# Nanobody design against a Bacillota head-tail connector protein

The target is a head-tail connector protein from Bacillota.

Target sequence: MIVSVEEMKKYLRVDFEDDDDLIEAFIGSAQRKIQDILRCDDMTEFENNNSVRVAIMFVVAFLYEHREEADHEELNLTLRAMLSNLRGVDF

Starting nanobody, numbered sequentially along the chain: QVQLVESGGGLVQAGGSLRLSCAASGSISSFDIMGWYRQAPGKQRELVAAILPYDLLWYADSVKGRFTLSRDNAKNTVYLQMNSLKPEDTAVYYCNVGAGGSYWGQGTQVTVSS

All structures and binding outcomes here come from computed predictions, not from measurements.

## Step 1: F31Y + G98R

F31Y adds a hydroxyl to an aromatic ring in the binder's CDR1, and G98R puts a long, positively charged side chain into CDR3. The starting design has no reliable placement on the target, so neither old residue has known contacts.

Given these mutations, predicted binding to the target drops. The variant cannot be placed reliably either, which leaves the drop unexplained. The starting design remains the running best.

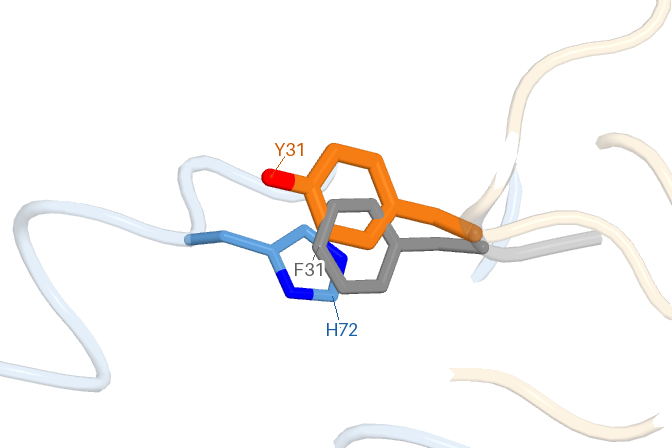
F31Y near target H72, with the old binder laid onto the new pose, the old side chain in gray, the new one in orange and target residues in blue. Here and below, any dashes link polar atoms that lie close in one sampled model; the text follows the consensus of the predictions, so the two can differ.

## Step 2: F31Y + L52I

F31Y is now paired with L52I, which moves the branch of a CDR2 side chain closer to the backbone. The contacts of binder F31 and L52 are unknown at this stage.

What happens to predicted binding is that it stays about level, and the pose is still uncertain. Since F31Y appears in both steps, the comparison hints that L52I is better tolerated than G98R. Neither mutation is carried forward.

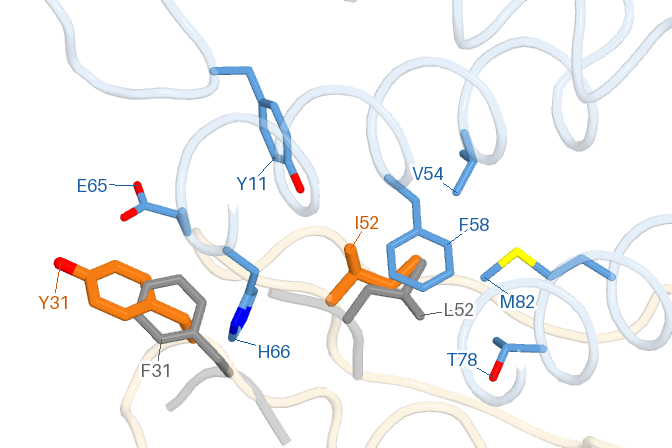
L52I + F31Y, with target residues including Y11, V54, F58 and M82.

## Step 3: F31L + L52F

This pair trades an aromatic ring for leucine in CDR1 and does the reverse in CDR2. Again, the old residues have no established partners.

In comparison to the running best, this binder shows a loss of predicted affinity. No trustworthy pose emerges to say which mutation matters, and both are discarded.

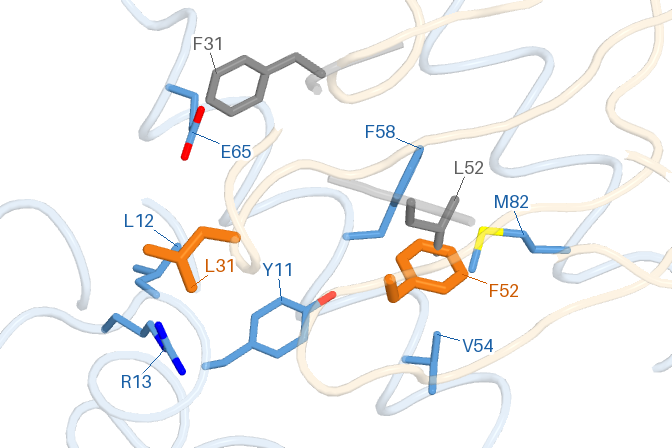
L52F + F31L, with target residues including Y11, L12, F58 and M82.

## Step 4: I33L + Y54D

I33L reshapes a hydrophobic side chain in CDR1, while Y54D replaces a CDR2 ring with a short acid. What binder I33 and Y54 touch is not established.

With these mutations, binding is predicted to drop. The complex remains too uncertain to offer a reason, and the starting design stays in place.

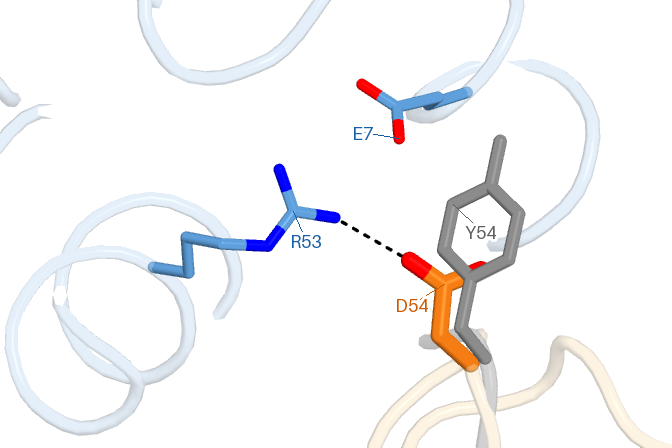
Y54D near target E7 and R53, with the old binder laid onto the new pose.

## Step 5: P53L + G100R

P53L replaces a rigid CDR2 proline with leucine, and G100R adds an arginine to CDR3. Neither old residue has a dependable position against the target.

Predicted binding goes up, and a credible pose appears. Binder L53 rests against target F58, A61 and F62, and its backbone hydrogen-bonds to target Y11. Binder R100 finds no lasting partner. Leucine plausibly suits this hydrophobic helical surface, and losing proline also frees the backbone, although the mutations are not tested separately. The pair becomes part of the running best.

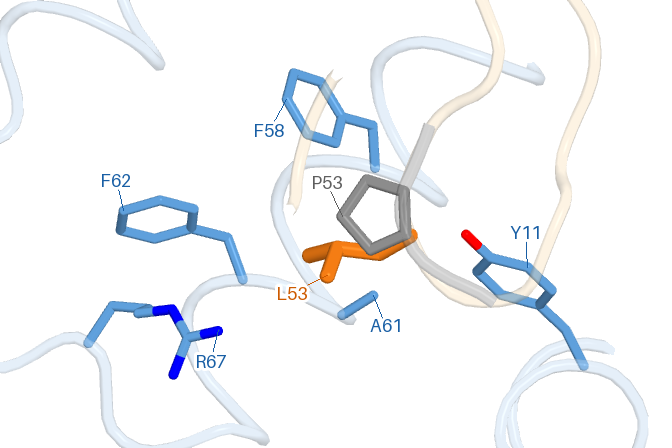
P53L, with target Y11, F58, A61, F62 and R67.

## Step 6: L53F + N96M

L53F enlarges the CDR2 residue that lies on target F58, A61 and F62 and bonds to target Y11 through its backbone. N96M changes a CDR3 residue that only grazes target E74.

Compared with the running best, the variant shows a loss of predicted affinity. Binder F53 keeps leucine's contacts and also reaches target H66, while binder M96 still just brushes target E74. The contacts do not explain the loss, but they show that touching more of the target need not help. Both mutations are dropped.

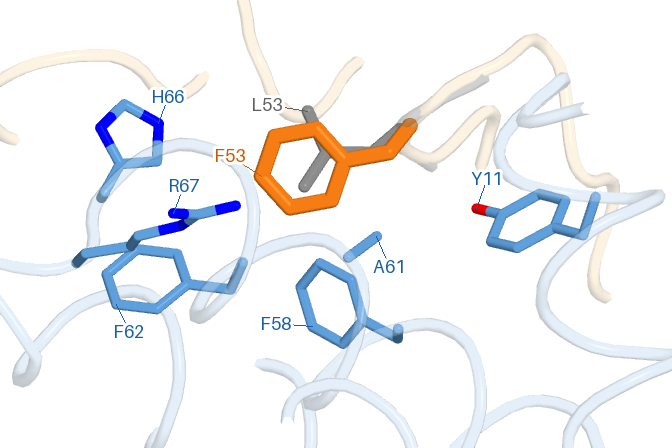
L53F, with target Y11, F58, A61, F62, H66 and R67.

## Step 7: L52Y + W58Y

Two CDR2 residues become tyrosine. Binder L52 sits against target F58 and M82. Binder W58 covers target S51, V54 and M82 and hydrogen-bonds to that serine.

Given this pair, predicted binding drops sharply, and the binder no longer has a reliable pose. Tyrosine may be too bulky and polar for leucine's place, and it may fail to reproduce tryptophan's broad face and hydrogen-bond geometry. Either could be responsible, and neither is kept.

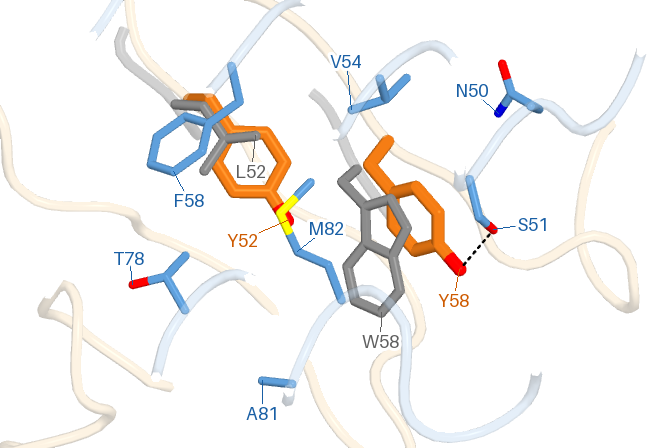
W58Y + L52Y, with target residues including S51, V54, F58 and M82.

## Step 8: I33M + G98A

I33M puts a longer, unbranched side chain in CDR1, where isoleucine contacts target F58, E74 and T78. G98A adds a methyl group to a CDR3 residue at the fringe of target E74.

What happens to predicted binding is that it goes up. Binder M33 only skims target F58 and T78, and binder A98 hardly reaches target E74, but the unchanged binder D32 now settles against target F62. The mutated residues' own contacts do not account for the gain, so the benefit may lie in how the loops sit. Both mutations join the running best.

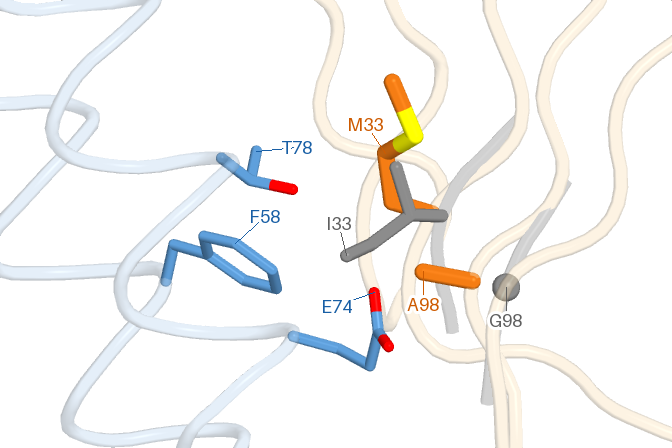
I33M + G98A, with target F58, E74 and T78.

## Step 9: D32G + L52N

D32G removes a CDR1 side chain that leans on target F62 and H66 and hydrogen-bonds to the histidine. L52N makes the CDR2 contact with target F58 and M82 polar.

Relative to the running best, this binder shows a large loss of predicted affinity, and it adopts a different pose. Binder G32 makes only glancing contact with target F58 and T78, and binder N52 hydrogen-bonds to target Y11. That bond is probably a poor exchange for the packing lost at both positions. The pair is set aside.

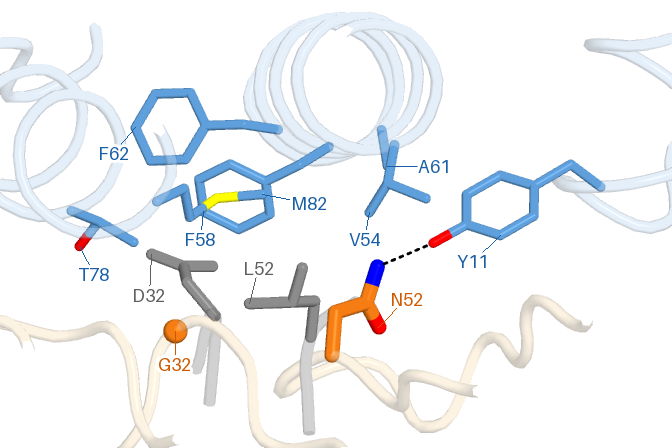
L52N + D32G, with target residues including Y11, F58, F62, T78 and M82.

## Step 10: D32L + Y54H

D32L makes the CDR1 residue beside target F62 and H66 hydrophobic. Y54H puts a smaller ring in CDR2, where tyrosine lies against target Y11, L12, A61 and E65 and hydrogen-bonds to the glutamate.

Given these mutations, predicted binding rises. Binder L32 gives up the bond to target H66 but nestles among target F58, F62, R67, D71 and E74. Binder H54 still contacts target Y11 and L12, keeps a hydrogen bond to target E65 and adds one to the backbone of target Y11. Binder M33 now rests on target T78.

Leucine likely suits the two phenylalanines better than a charged aspartate does, and histidine's two ring nitrogens can serve separate polar partners. The credit cannot be divided, and both mutations are carried forward.

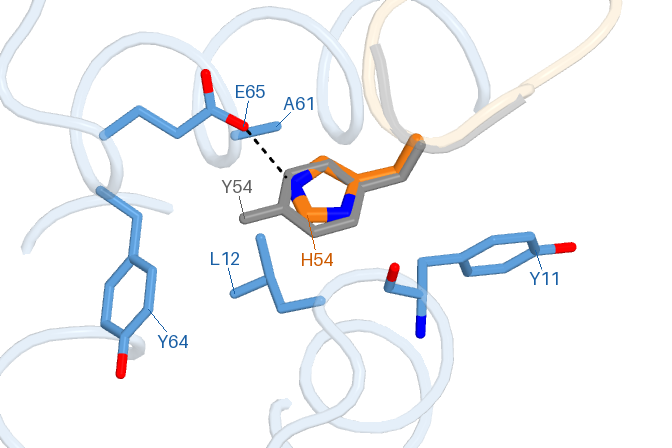
Y54H, with target Y11, L12, A61, Y64 and E65.

## Step 11: S30Q + L32S

Both mutations are in CDR1. S30Q lengthens a residue that just reaches target R67, and L32S shrinks the one lodged among target F58, F62, R67, D71 and E74.

Predicted binding goes down. Binder Q30 still only brushes target R67, while binder S32 retains the two phenylalanines and loses the other partners. Serine is probably too small and polar to fill this space, though S30Q may contribute. The running best is unchanged.

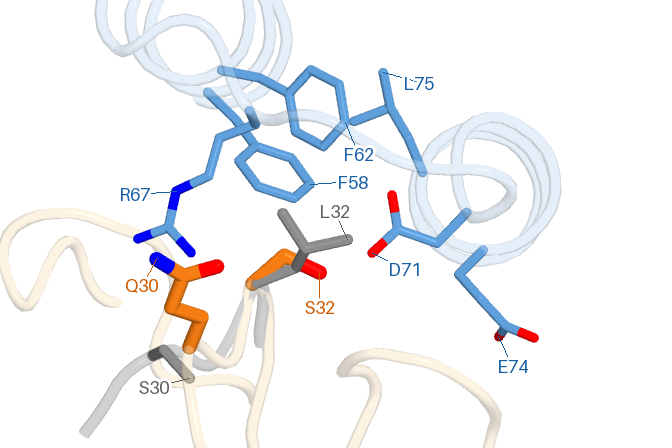
L32S + S30Q, with target residues including F58, F62, R67, D71 and E74.

## Step 12: L53D + S102A

L53D introduces an acid where the CDR2 leucine meets target F58, A61 and F62. S102A removes a hydroxyl from a CDR3 residue in marginal contact with target E74.

In comparison to the running best, the variant shows a steep loss of predicted affinity and cannot be placed with confidence. Burying a charge against a hydrophobic surface is costly, which makes L53D the likelier cause. Neither mutation is retained.

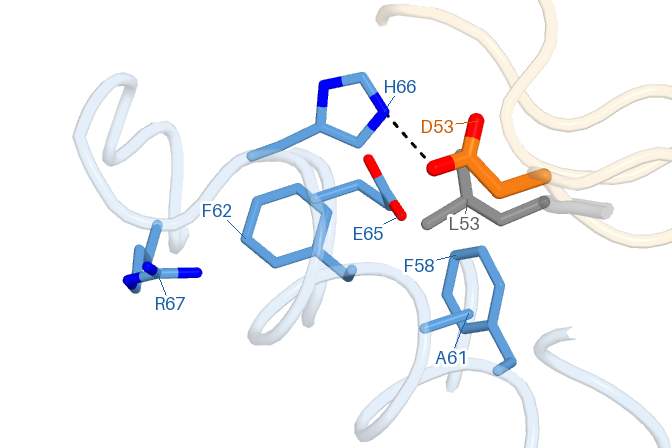
L53D, with target residues including F58, A61, F62 and E65.

## Step 13: L52M + H54Y

In CDR2, L52M straightens the side chain that contacts target F58 and M82. H54Y restores tyrosine where histidine lies on target Y11 and L12 and hydrogen-bonds to target E65 and the Y11 backbone.

With this pair, predicted binding drops sharply, and the pose shifts. Binder M52 keeps only target F58, binder Y54 merely grazes target A61 and E65, and binder A98 loses the packing it has acquired on target E74. Tyrosine sat well at this position before step 10, so the loss may reflect L52M or the combination more than tyrosine alone. Both mutations are discarded.

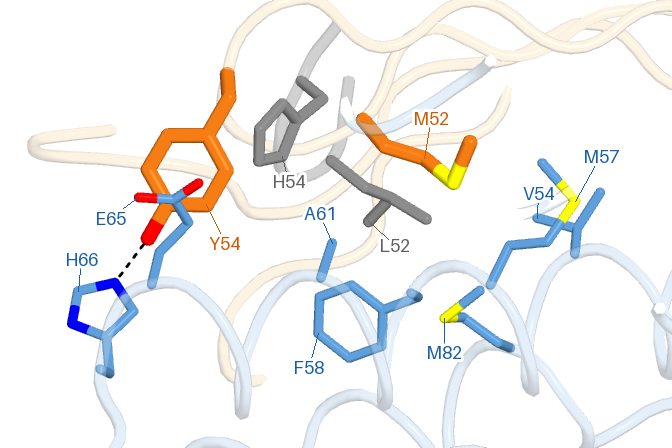
H54Y + L52M, with target residues including F58, A61, E65 and M82.

## Step 14: F31W + L32F

Two neighboring CDR1 residues grow larger. Binder F31 hydrogen-bonds to target R67 through its backbone, and binder L32 fits among target F58, F62, R67, D71 and E74.

What happens to predicted binding is that it falls a long way, leaving no dependable pose. Two enlarged side chains may crowd the loop or overfill the space that leucine occupies. The running best stands.

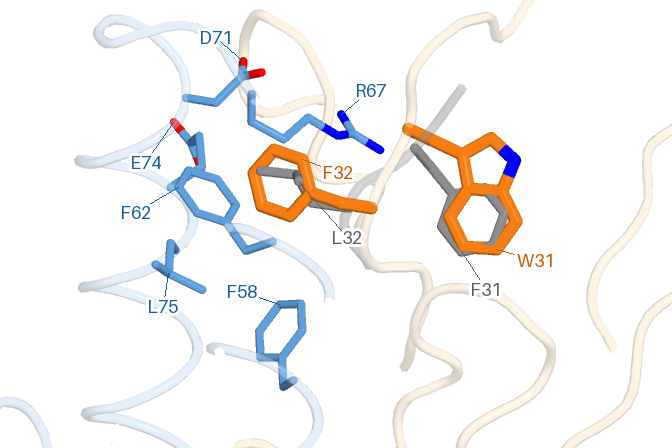
L32F + F31W, with the variant laid onto the earlier design's pose near target F58, F62, R67, D71, E74 and L75.

## Step 15: L53V + W58A

Two CDR2 residues become smaller. Binder L53 contacts target F58, A61 and F62, while binder W58 spans target S51, V54 and M82 and hydrogen-bonds to the serine.

Against the running best, this binder shows a large loss of predicted affinity, and its placement becomes uncertain. Valine has less reach than leucine, and alanine supplies neither tryptophan's surface nor its hydrogen bond, so both could leave gaps. Neither is carried forward.

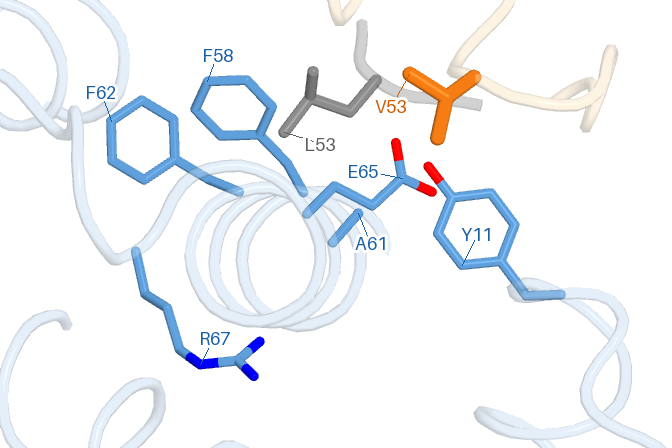
L53V, with target residues including Y11, F58, A61 and F62.

## Step 16: F31I + L52F

F31I changes the CDR1 residue whose backbone bonds to target R67. L52F places a ring where the CDR2 leucine meets target F58 and M82.

Given these mutations, predicted binding drops. Binder I31 has no persistent contact, while binder F52 adds target V54 and T78 to leucine's partners. Elsewhere, binder L32 gains target H66, binder H54 gains target R13, and binder R100 forms a salt bridge with target E69. However, binder M33 leaves target T78, and binder L53 leaves target F58 and A61. The larger ring may displace its neighbors from the hydrophobic surface, although F31I could also matter. The pair is not kept.

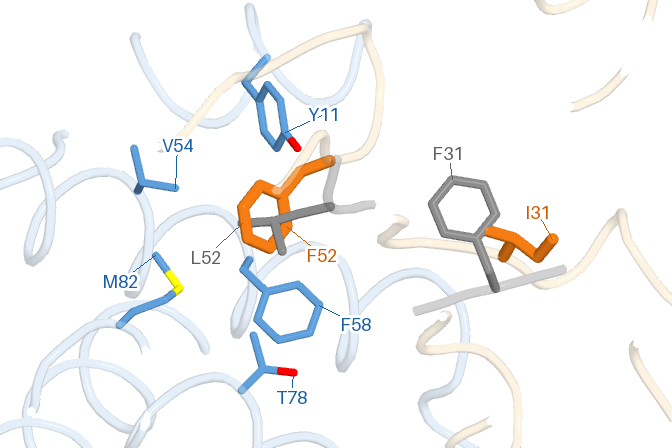
L52F + F31I, with target Y11, V54, F58, T78 and M82.

## Step 17: L56V + G101P

L56V shortens a CDR2 side chain that rests on target Y11, V54 and M57. G101P stiffens CDR3 at a residue that hardly contacts target E74.

Predicted binding goes down steeply, and no convincing pose remains. Valine may fall short of the hydrophobic patch, or proline may forbid a loop shape that glycine allows. Both mutations are dropped.

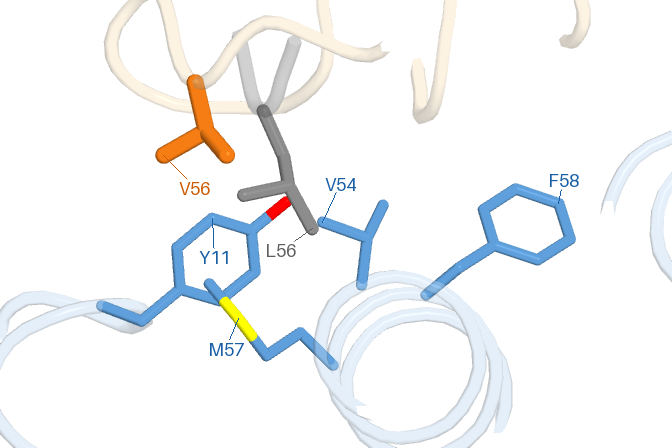
L56V, with target Y11, V54, M57 and F58.

## Step 18: L52R + L56R

Two CDR2 leucines become arginine. Binder L52 contacts target F58 and M82, and binder L56 contacts target Y11, V54 and M57.

In comparison to the running best, the variant shows a large loss of predicted affinity and has no reliable pose. The target carries many acidic residues, but this patch is hydrophobic and probably cannot accommodate long, charged side chains. Neither mutation is retained.

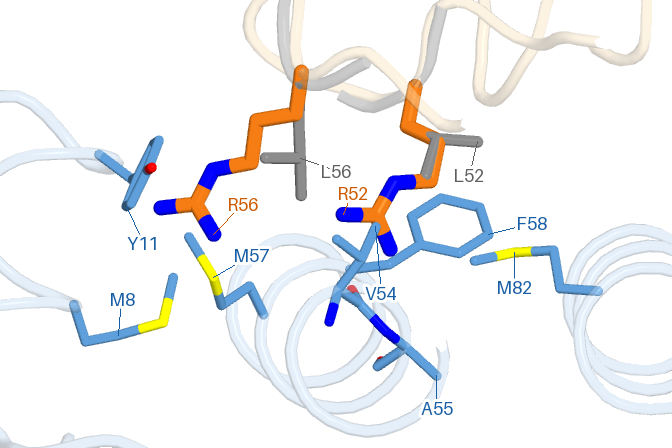
L56R + L52R, with the variant laid onto the earlier design's pose near target residues including Y11, V54, M57, F58 and M82.

## The best design

The design from step 10 is the best overall, carrying D32L + I33M + P53L + Y54H + G98A + G100R. It is predicted to bind far better than the start, with moderate confidence in the modelled interface.

Final sequence: QVQLVESGGGLVQAGGSLRLSCAASGSISSFLMMGWYRQAPGKQRELVAAILLHDLLWYADSVKGRFTLSRDNAKNTVYLQMNSLKPEDTAVYYCNVAARGSYWGQGTQVTVSS

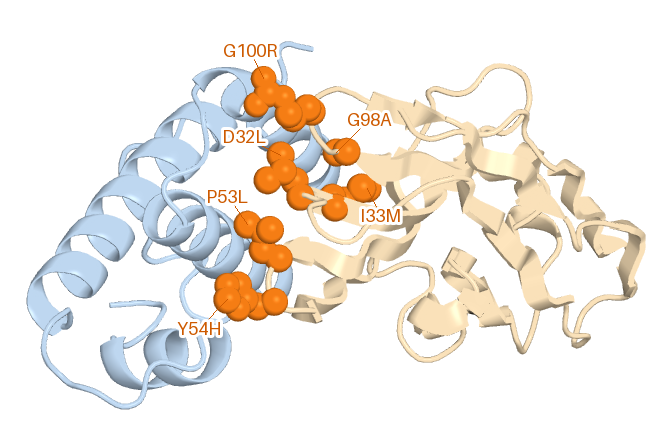
The whole final complex, with the target in pale blue, the binder in pale orange and the side chains that differ from the start as orange spheres.

## What this target wants from a binder

The predictions favor close hydrophobic packing on the helical surface around target F58, supplied largely by leucines. Binder L32 and L53 share target F58 and F62, binder L52 bridges target F58 and M82, and binder L56 covers target Y11, V54 and M57. Binder W58 adds a broad ring over target V54 and M82 and a hydrogen bond to target S51. Binder M33 on target T78, framework Y37 on target A81, and framework L47 on target A81 and M82 extend this surface.

Polar groups are favored around that core. Binder H54 bonds to target E65 and the Y11 backbone, and the backbone of binder F31 bonds to target R67. In CDR3, the small A98 rests on target E74, and R100 forms a salt bridge with target E68 in the final model.

The predictions argue against charged or small polar side chains at binder positions 32, 52, 53 and 56, against aromatic rings at 32, 52 and 53, and against shrinking L53, L56 or W58. Because every step changes two residues, these are trends across pairs of mutations. Overall, they favor preserving the fit of the leucine core over reaching for additional contacts.